Fitting a minibinder to the edge of a ChrB domain

How does a small protein hold on to a surface that is partly oily and partly acidic? That was the problem posed by this site on a bacterial ChrB C-terminal domain-containing protein. An exposed strand edge offered backbone hydrogen bonds, while the helices beside it mixed hydrophobic side chains, which favor burial, with glutamates, which are costly to take out of water. All structures and binding effects here were computed rather than measured.

The target sequence was: MKWVTRAHVHVDRVACPWLISRFIDAQAEFIFVAEELVLEEIRKEGAIPFDIEDAELGHQEGQCSFISILKKYRIKDPAVWALAEVVNAADTDKMNENPFASGLEAIARGFSLTHPNDFENLEKQFPVYDALYAYFRLNKG

The starting binder, 81 residues long, was: QAISDYQARLAAAAREKGYPYRYTEVKKDGKNYYILYVKFGNFTIATLVDEEFFLRFLLSSSGRRARRRLRRRLRRRRRRR

Co-folded model of the target and the binder:
Amino acid sequence: MKWVTRAHVHVDRVACPWLISRFIDAQAEFIFVAEELVLEEIRKEGAIPFDIEDAELGHQEGQCSFISILKKYRIKDPAVWALAEVVNAADTDKMNENPFASGLEAIARGFSLTHPNDFENLEKQFPVYDALYAYFRLNKG
Amino acid sequence: QAISDYQARLAAAAREKGYPYRYTEVKKDGKNYYILYVKFGNFTIATLVDEEFFLRFLLSSSGRRARRRLRRRLRRRRRRR
């Protein structure tokens, strides 16, 4: 399935492709777009939008897109929900709500500085999310 | 119109490292544009390029026979301008 979002990844826009590829759609193709005209065309092709304003799988009621996706696909994994608390706190600037949030945000900001190309950025950050998930699996179930 | 460092890096990556690419044509305000998609595993980066940039990109990525056809197409386009 094709999934589309805006270019220039950060916390939520990295976490969502990780969640989708690991739990929802193993055959996912992620398309990152800089221009509005390109976004319009790709949506006409039937790509699922995420982390875009006005999209169902975007920020909802002050919560990050990662949580919207978990709710839509009814994912119950306690370790994924523990990770969602980190992502939401980091992405919505609520660093005091989770002890891992400032660390994750700092890593995401660091990768945006060292790897401004979204492909290289995502490639380097996916292992971070795999490691956090494994950590939460040890502690959450 | 959509000329940027992002476009140049995307085209260079596709040409130099052999990354798969595809494209679609988009018409806007009577002008032809192309969406150039470059694939990096399960990730695709897409950007808008004008027709001249796109034809030159194809020229750099093509074999001899295809390059000849593209050069003729570029000459015809310039004559219309």
């Amino acid at each position: 399935m094709k999934w589309v979002t805006r270019a220039h990844v950060h916390v939520d826009r990295v976490a969502c492709p990780w969640l989708i590829s690991r739990f929802i759609d193993a055959q996912a193709e992620f398309i990152f777009v800089a221009e509005e005209l390109v976004l319009e065309e790709i949506r006409k092709e039937g790509a699922i939008p995420f982390d875009i304003e006005d999209a169902e799988l975007g920020h909802q009621e002050g919560q990050c897109s990662f949580i919207s996706i978990l709710k839509k696909y009814r994912i119950k994994d306690p370790a994924v929900w523990a990770l969602a608390e980190v992502v939401n706190a980091a992405d919505t600037d609520k660093m005091n709500e989770n002890p891992f949030a400032s660390g994750l945000e700092a890593i995401a900001r660091g990768f945006s500085l060292t790897h401004p190309n979204d492909f290289e950025n995502l490639e380097k950050q996916f292992p971070v999310y795999d490691a956090l998930y494994a950590y939460f699996r040890l502690n959450k179930g | 119109q959509a000329i940027s460092d992002y476009q140049a890096r995307l085209a260079a990556a596709a040409r130099e490292k052999g990354y798969p690419y595809r494209y679609t044509e988009v018409k806007k305000d009577g002008k032809n544009y192309y969406i150039l998609y470059v694939k990096f595993g399960n990730f695709t980066i897409a950007t808008l390029v004008d027709e001249e940039f796109f034809l030159r990109f194809l020229l750099s990525s093509s074999g001899r026979r295809a390059r000849r056809r593209l050069r003729r197409r570029l000459r015809r386009r310039r004559r219309r301008r």

The binder's third strand and the loop before it paired with the target's edge, N42, T44 and A46 bonding to the backbone of target F30 and F32. Binder F43 lay among target F30, F32, F119, L122 and F126, while binder I35 and Y37 leaned on the helix carrying target V38, E41 and I42. Each variant was built on, and compared with, the best design so far, which we will call the reference.

We begin with T47→S, whose predicted effect was that binding got neither stronger nor weaker. On the binder's third strand, threonine had hydrogen-bonded to target E35, and serine did the same. The hydroxyl survived and the methyl seemed dispensable. The starting design remained the reference.

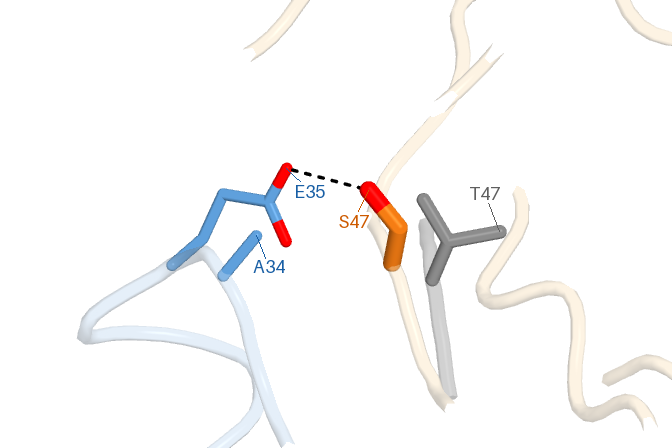
T47→S near target A34 and E35, with the old side chain gray, the new one orange and target residues blue. Each close-up shows one of several predicted models, with close polar atoms joined by dashes; the text counts only contacts that most of the models share.

Under A13→L and K39→R, predicted binding was improved. Neither original residue had steady contact with the target. Leucine, on the first helix, now grazed target N117, and arginine, on the second strand, just reached target E29. Binder Y6 also gained a hydrogen bond to the backbone of target D118. Such light contacts did not reveal which replacement helped, and both entered the reference.

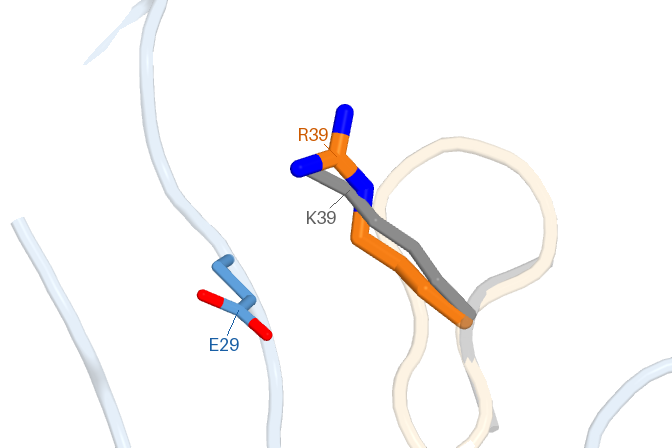
K39→R beside target E29.

The computed effect of F40→R with F53→T was favorable. On the second strand, phenylalanine had rested against target F119. Arginine kept that contact and added a salt bridge to target E123, plausibly because its hydrocarbon stem suits a ring and its charged tip an acid. Position 53, on the second helix, touched the target in neither form, though its contribution could not be separated. Binder L13 also settled against target F119, while Y6 and Q7 lost hydrogen bonds to the target's backbone. This became the reference.

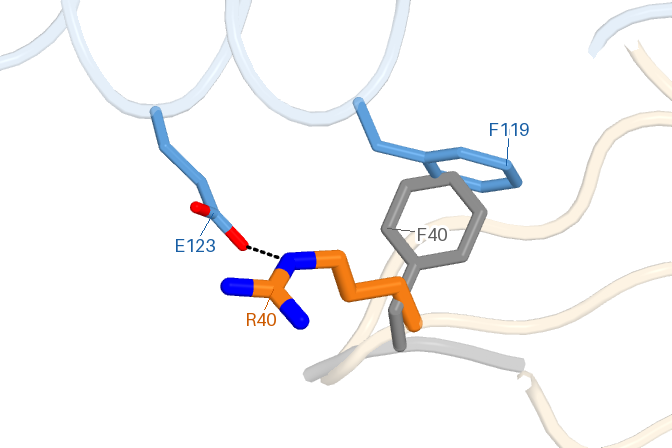
F40→R with target F119 and E123.

With R40→S and N42→K, predicted affinity was neither gained nor lost. Serine still touched target F119 and exchanged the salt bridge with target E123 for a hydrogen bond. Lysine, in the loop before the third strand, kept the backbone bond to target F30 and lay against that residue, but brought its positive charge near target R22. Gains and losses may have cancelled, or a neutral polar partner may have sufficed for E123. Neither replacement was kept.

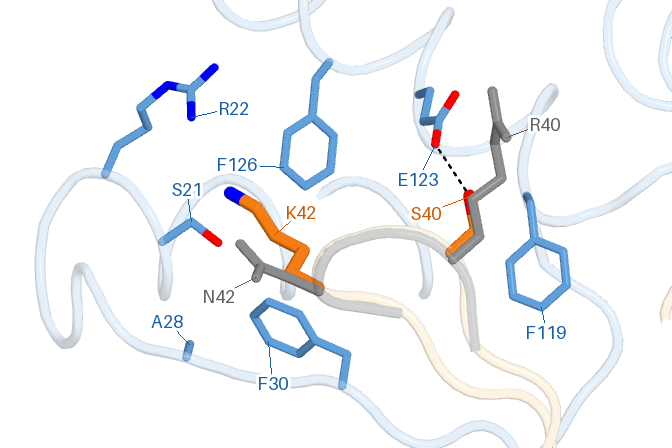
R40→S and N42→K among target R22, F30, F119 and E123.

Variant V26→I behaved in the model as the equal of the reference. Both side chains, on the first strand, rested against target E41. The extra carbon found no new partner, and valine stayed.

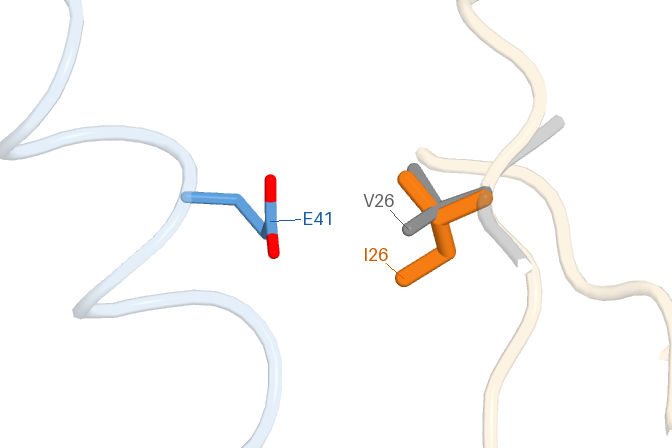
V26→I beside target E41.

The pair Y33→M and R40→V was likely a setback. On the second strand, tyrosine had covered target L37, whereas methionine made no lasting contact. Valine still met target F119 but could offer target E123 nothing polar, and binder V38 slipped off F119. New salt bridges from binder R22 and R39 to target E45 and E29 evidently did not compensate. Either replacement could have been responsible, and both were dropped.

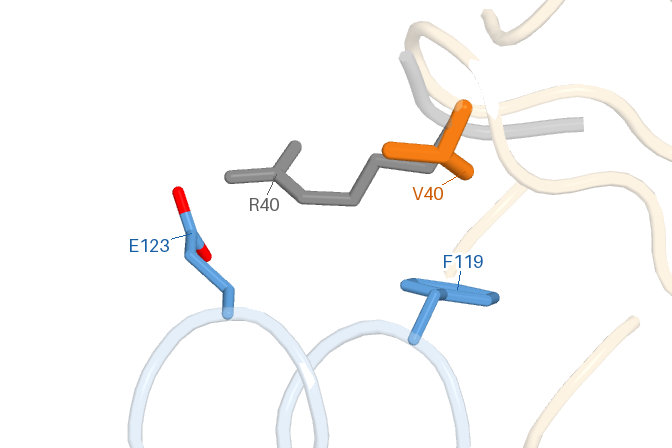
R40→V with target F119 and E123.

The effect of L10→F with V38→A was that predicted binding got weaker. Leucine on the first helix had brushed target F119, but phenylalanine made no steady contact. On the second strand, valine had sat against that same ring, which alanine scarcely reached. Thinner cover over F119 was a reasonable explanation, although binder A46 also lost its backbone bond to target A34. The reference stood.

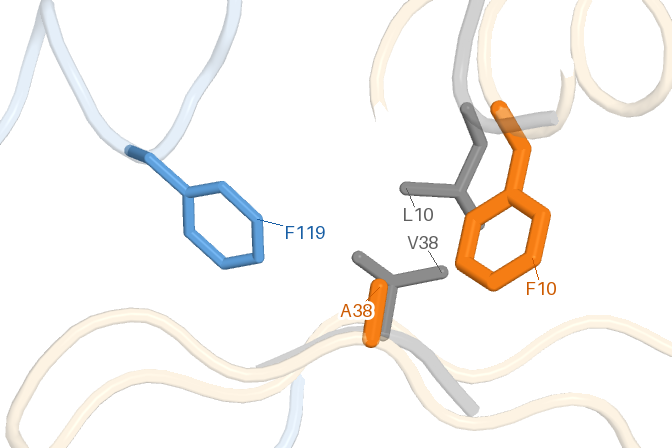
V38→A and L10→F around target F119.

Under F43→L and T44→I, both on the third strand, modelled binding was preserved. Leucine kept the contacts with target F30, F119 and L122 but fell short of F126. Isoleucine, β-branched like threonine and well suited to a strand, retained the backbone bonds and the contact with target I31. Binder R39 gained a salt bridge to target E29. A smaller hydrophobe thus seemed tolerable at 43, at least in this company, but the pair was not adopted.

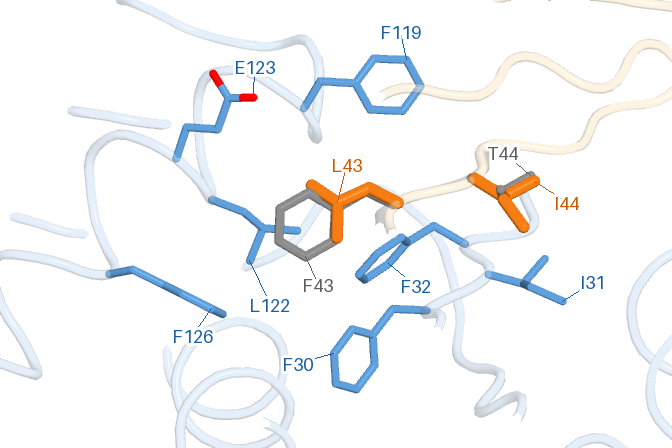
F43→L and T44→I among target F30, I31, F119, L122 and F126.

The computed effect of A46→W was severely detrimental. Alanine, on the third strand, had contributed backbone bonds to target F32 and A34. Tryptophan kept them and added contacts with target I31, V38, I42 and E45. But look at the neighbors: binder V26, Y37 and T44 lost their hold on target E41, I42 and I31, respectively. The bulky ring apparently wedged itself into a space that was already well fitted. Alanine stayed.

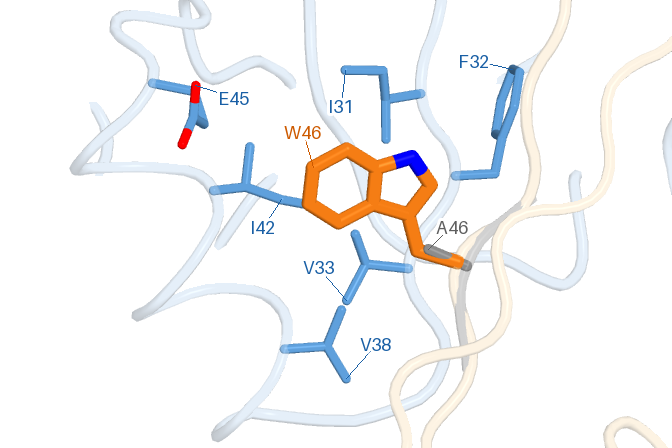
A46→W among target I31, V38, I42 and E45.

As a result of K28→R, predicted affinity was essentially unchanged. Both residues reached from the first strand to lie against target L37, and the salt bridge simply moved from target E40 to E41. Either long cation seemed to serve, and the reference kept lysine.

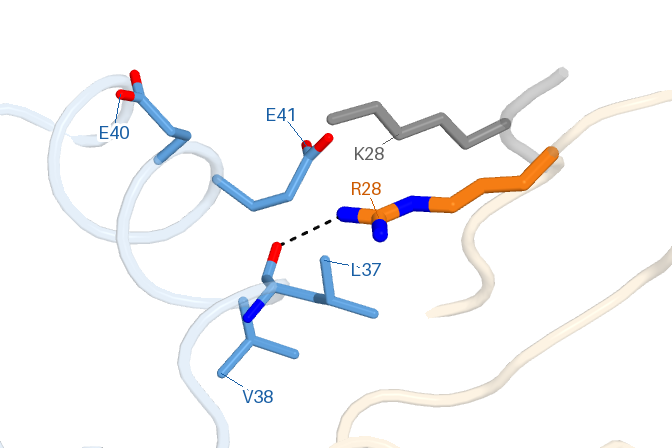
K28→R near target L37, E40 and E41.

Variant R40→Y with I45→T was modelled as a badly compromised binder. Tyrosine stayed against target F119 but gave up the salt bridge to E123. On the third strand, isoleucine had touched target D118 and F119, while the smaller, more polar threonine reached only F119. Binder L13 also came away from that ring. The loss of a charge pair and of hydrophobic cover could both have mattered, and the variant was set aside.

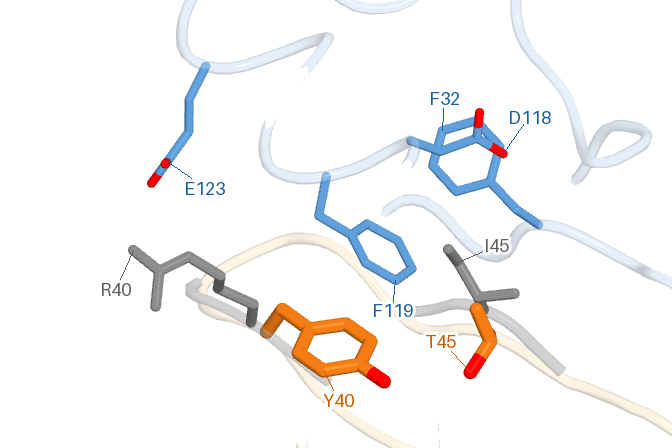
R40→Y and I45→T near target D118, F119 and E123.

Together, V26→Y and A46→E were likely a major setback. Tyrosine left target E41 for L37 and E40, hydrogen-bonding to the latter. Glutamate kept the strand pairing but pressed against target I31, V33 and E41, placing its negative charge near both E41 and E45. Repulsion and crowding at 46 were the natural suspects, consistent with the tryptophan result, though the tyrosine could not be cleared. Neither was retained.

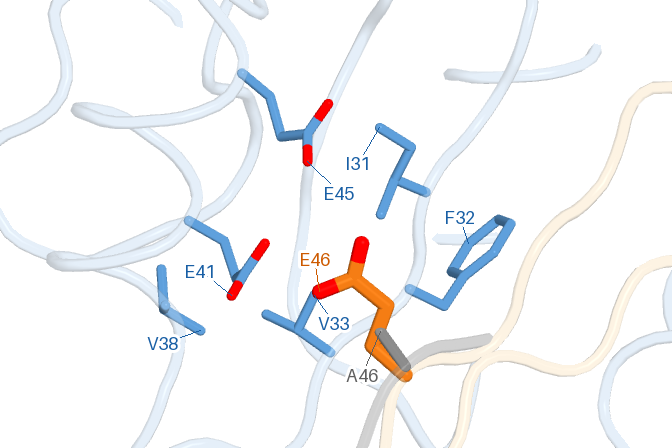
A46→E among target I31, V33, E41 and E45.

The expected effect of R9→M was that binding got stronger. Arginine on the first helix had no steady target contact, and methionine only skimmed target N117. Elsewhere, binder Y6 gained a hydrogen bond to the backbone of target H8, binder R22 formed a salt bridge with target E45, and binder K28 left target L37. The gain belonged to this replacement, but its own contact hardly explained it; perhaps the helix seated differently. It became part of the reference.

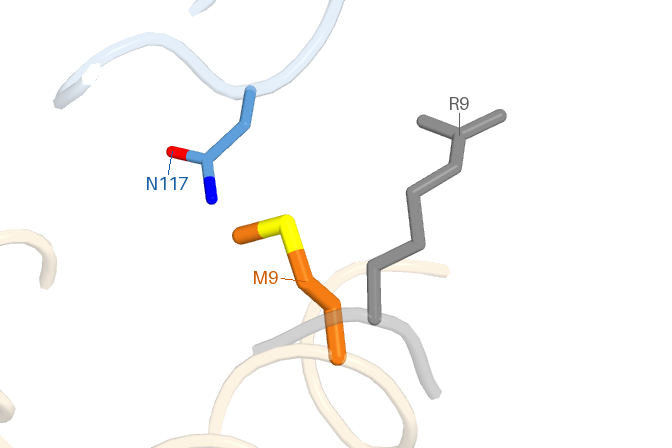
R9→M beside target N117.

Under Y19→R and R40→K, predicted binding was greatly impaired. Tyrosine, in the loop after the first helix, had rested on target F119, and arginine made no lasting contact. Lysine at 40 preserved both the contact with F119 and the salt bridge to target E123. That pointed toward the lost tyrosine, although lysine may also have been an imperfect substitute for arginine. The reference was unchanged.

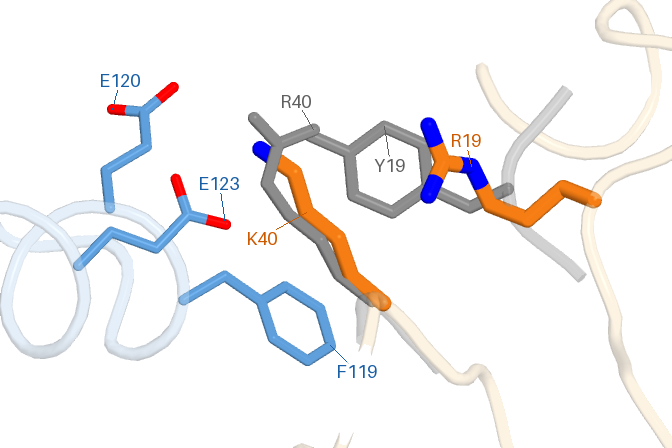
R40→K and Y19→R near target F119, E120 and E123.

The computed effect of T44→I with R81→Q was neutral. Isoleucine again kept the backbone bonds to target F30 and F32 and the contact with I31, and binder R39 again paired with target E29. Position 81, at the binder's very end, had no steady contact either way. The pair was not taken forward.

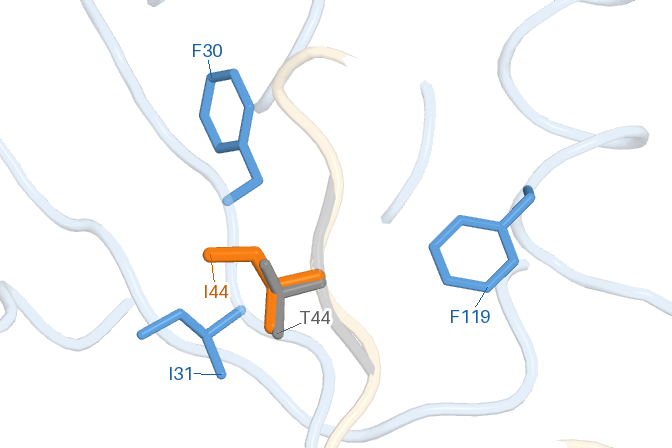
T44→I with target F30, I31 and F119.

With T44→I and R67→M, modelled affinity was neither gained nor lost. Position 44 behaved as before, and position 67, on the third helix, stayed clear of the target. The salt bridge from binder R39 to target E29 appeared while that from binder R22 to target E45 disappeared, possibly an even trade. The reference stood.

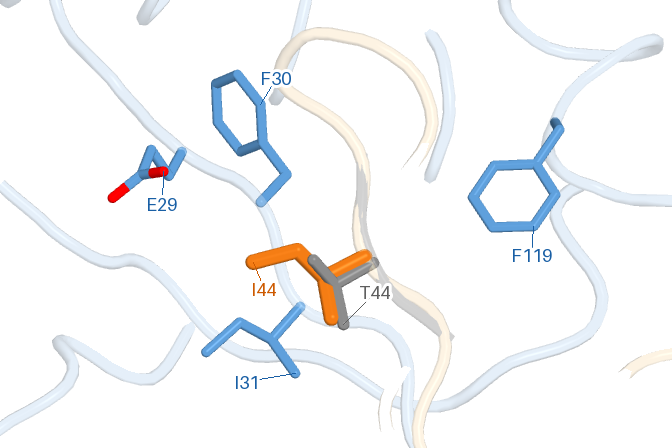
T44→I near target E29, F30 and I31.

Variant A11→M with T44→I was predicted to bind about as well as the reference. Position 11, on the first helix, engaged the target in neither form, and isoleucine reproduced threonine's contacts. Binder R39 bridged to target E29, while binder R22 and K28 lost their salt bridges. Across its different pairings, isoleucine at 44 had looked acceptable without offering an advantage, and this variant was not kept.

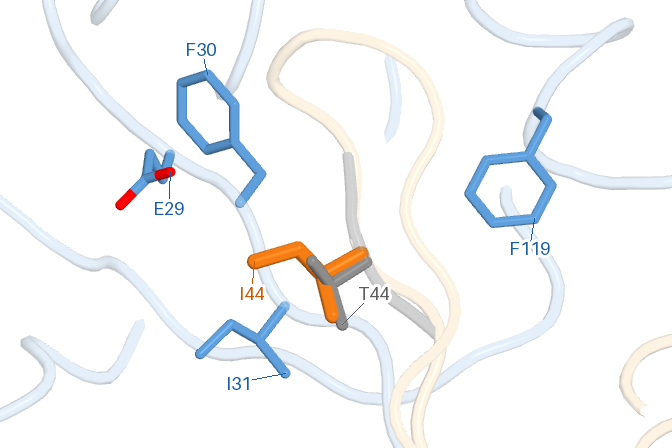
T44→I beside target E29, F30, I31 and F119.

The best design overall therefore carried R9→M, A13→L, K39→R, F40→R and F53→T. It was predicted to bind far better than the start, with a confidently modelled interface.

Its sequence was: QAISDYQAMLAALAREKGYPYRYTEVKKDGKNYYILYVRRGNFTIATLVDEETFLRFLLSSSGRRARRRLRRRLRRRRRRR

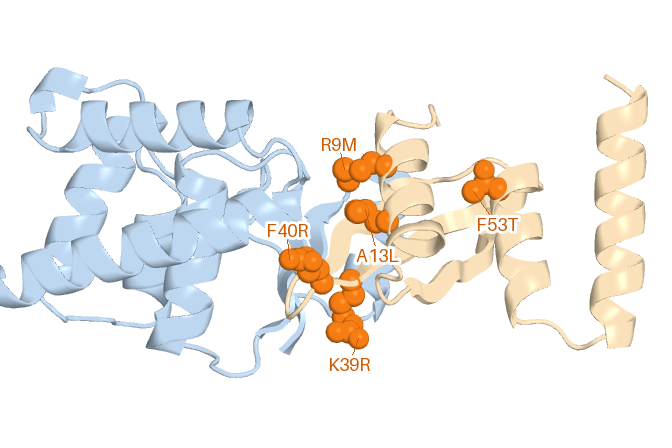
The whole final complex, with the target pale blue, the binder pale orange and side chains that differ from the start as orange spheres.

So what did this target want? The predictions favored a binder strand paired with target F30, F32 and A34 through positions 42, 44 and 46, with a hydrophobe at 43, threonine or isoleucine at 44, and a small residue, alanine, at 46. Either threonine or serine at 47 supplied a hydroxyl for target E35. They also favored surrounding target F119 with nonpolar surface from binder L13, Y19, V38 and I45, and offering target E123 a polar partner at 40, arginine in the best design, although all of that evidence came from paired replacements.

Along the target's acidic helix, the preferred designs kept a compact hydrophobe at binder position 26, a long cation at 28, and Y33, I35 and Y37 in contact. At the rim, methionine at 9 was favored over arginine. What the predictions argued against was bulk at 46 and, less cleanly, an acid there or any thinning of the cover on target F119. Extra contacts counted for little when the neighbors lost theirs.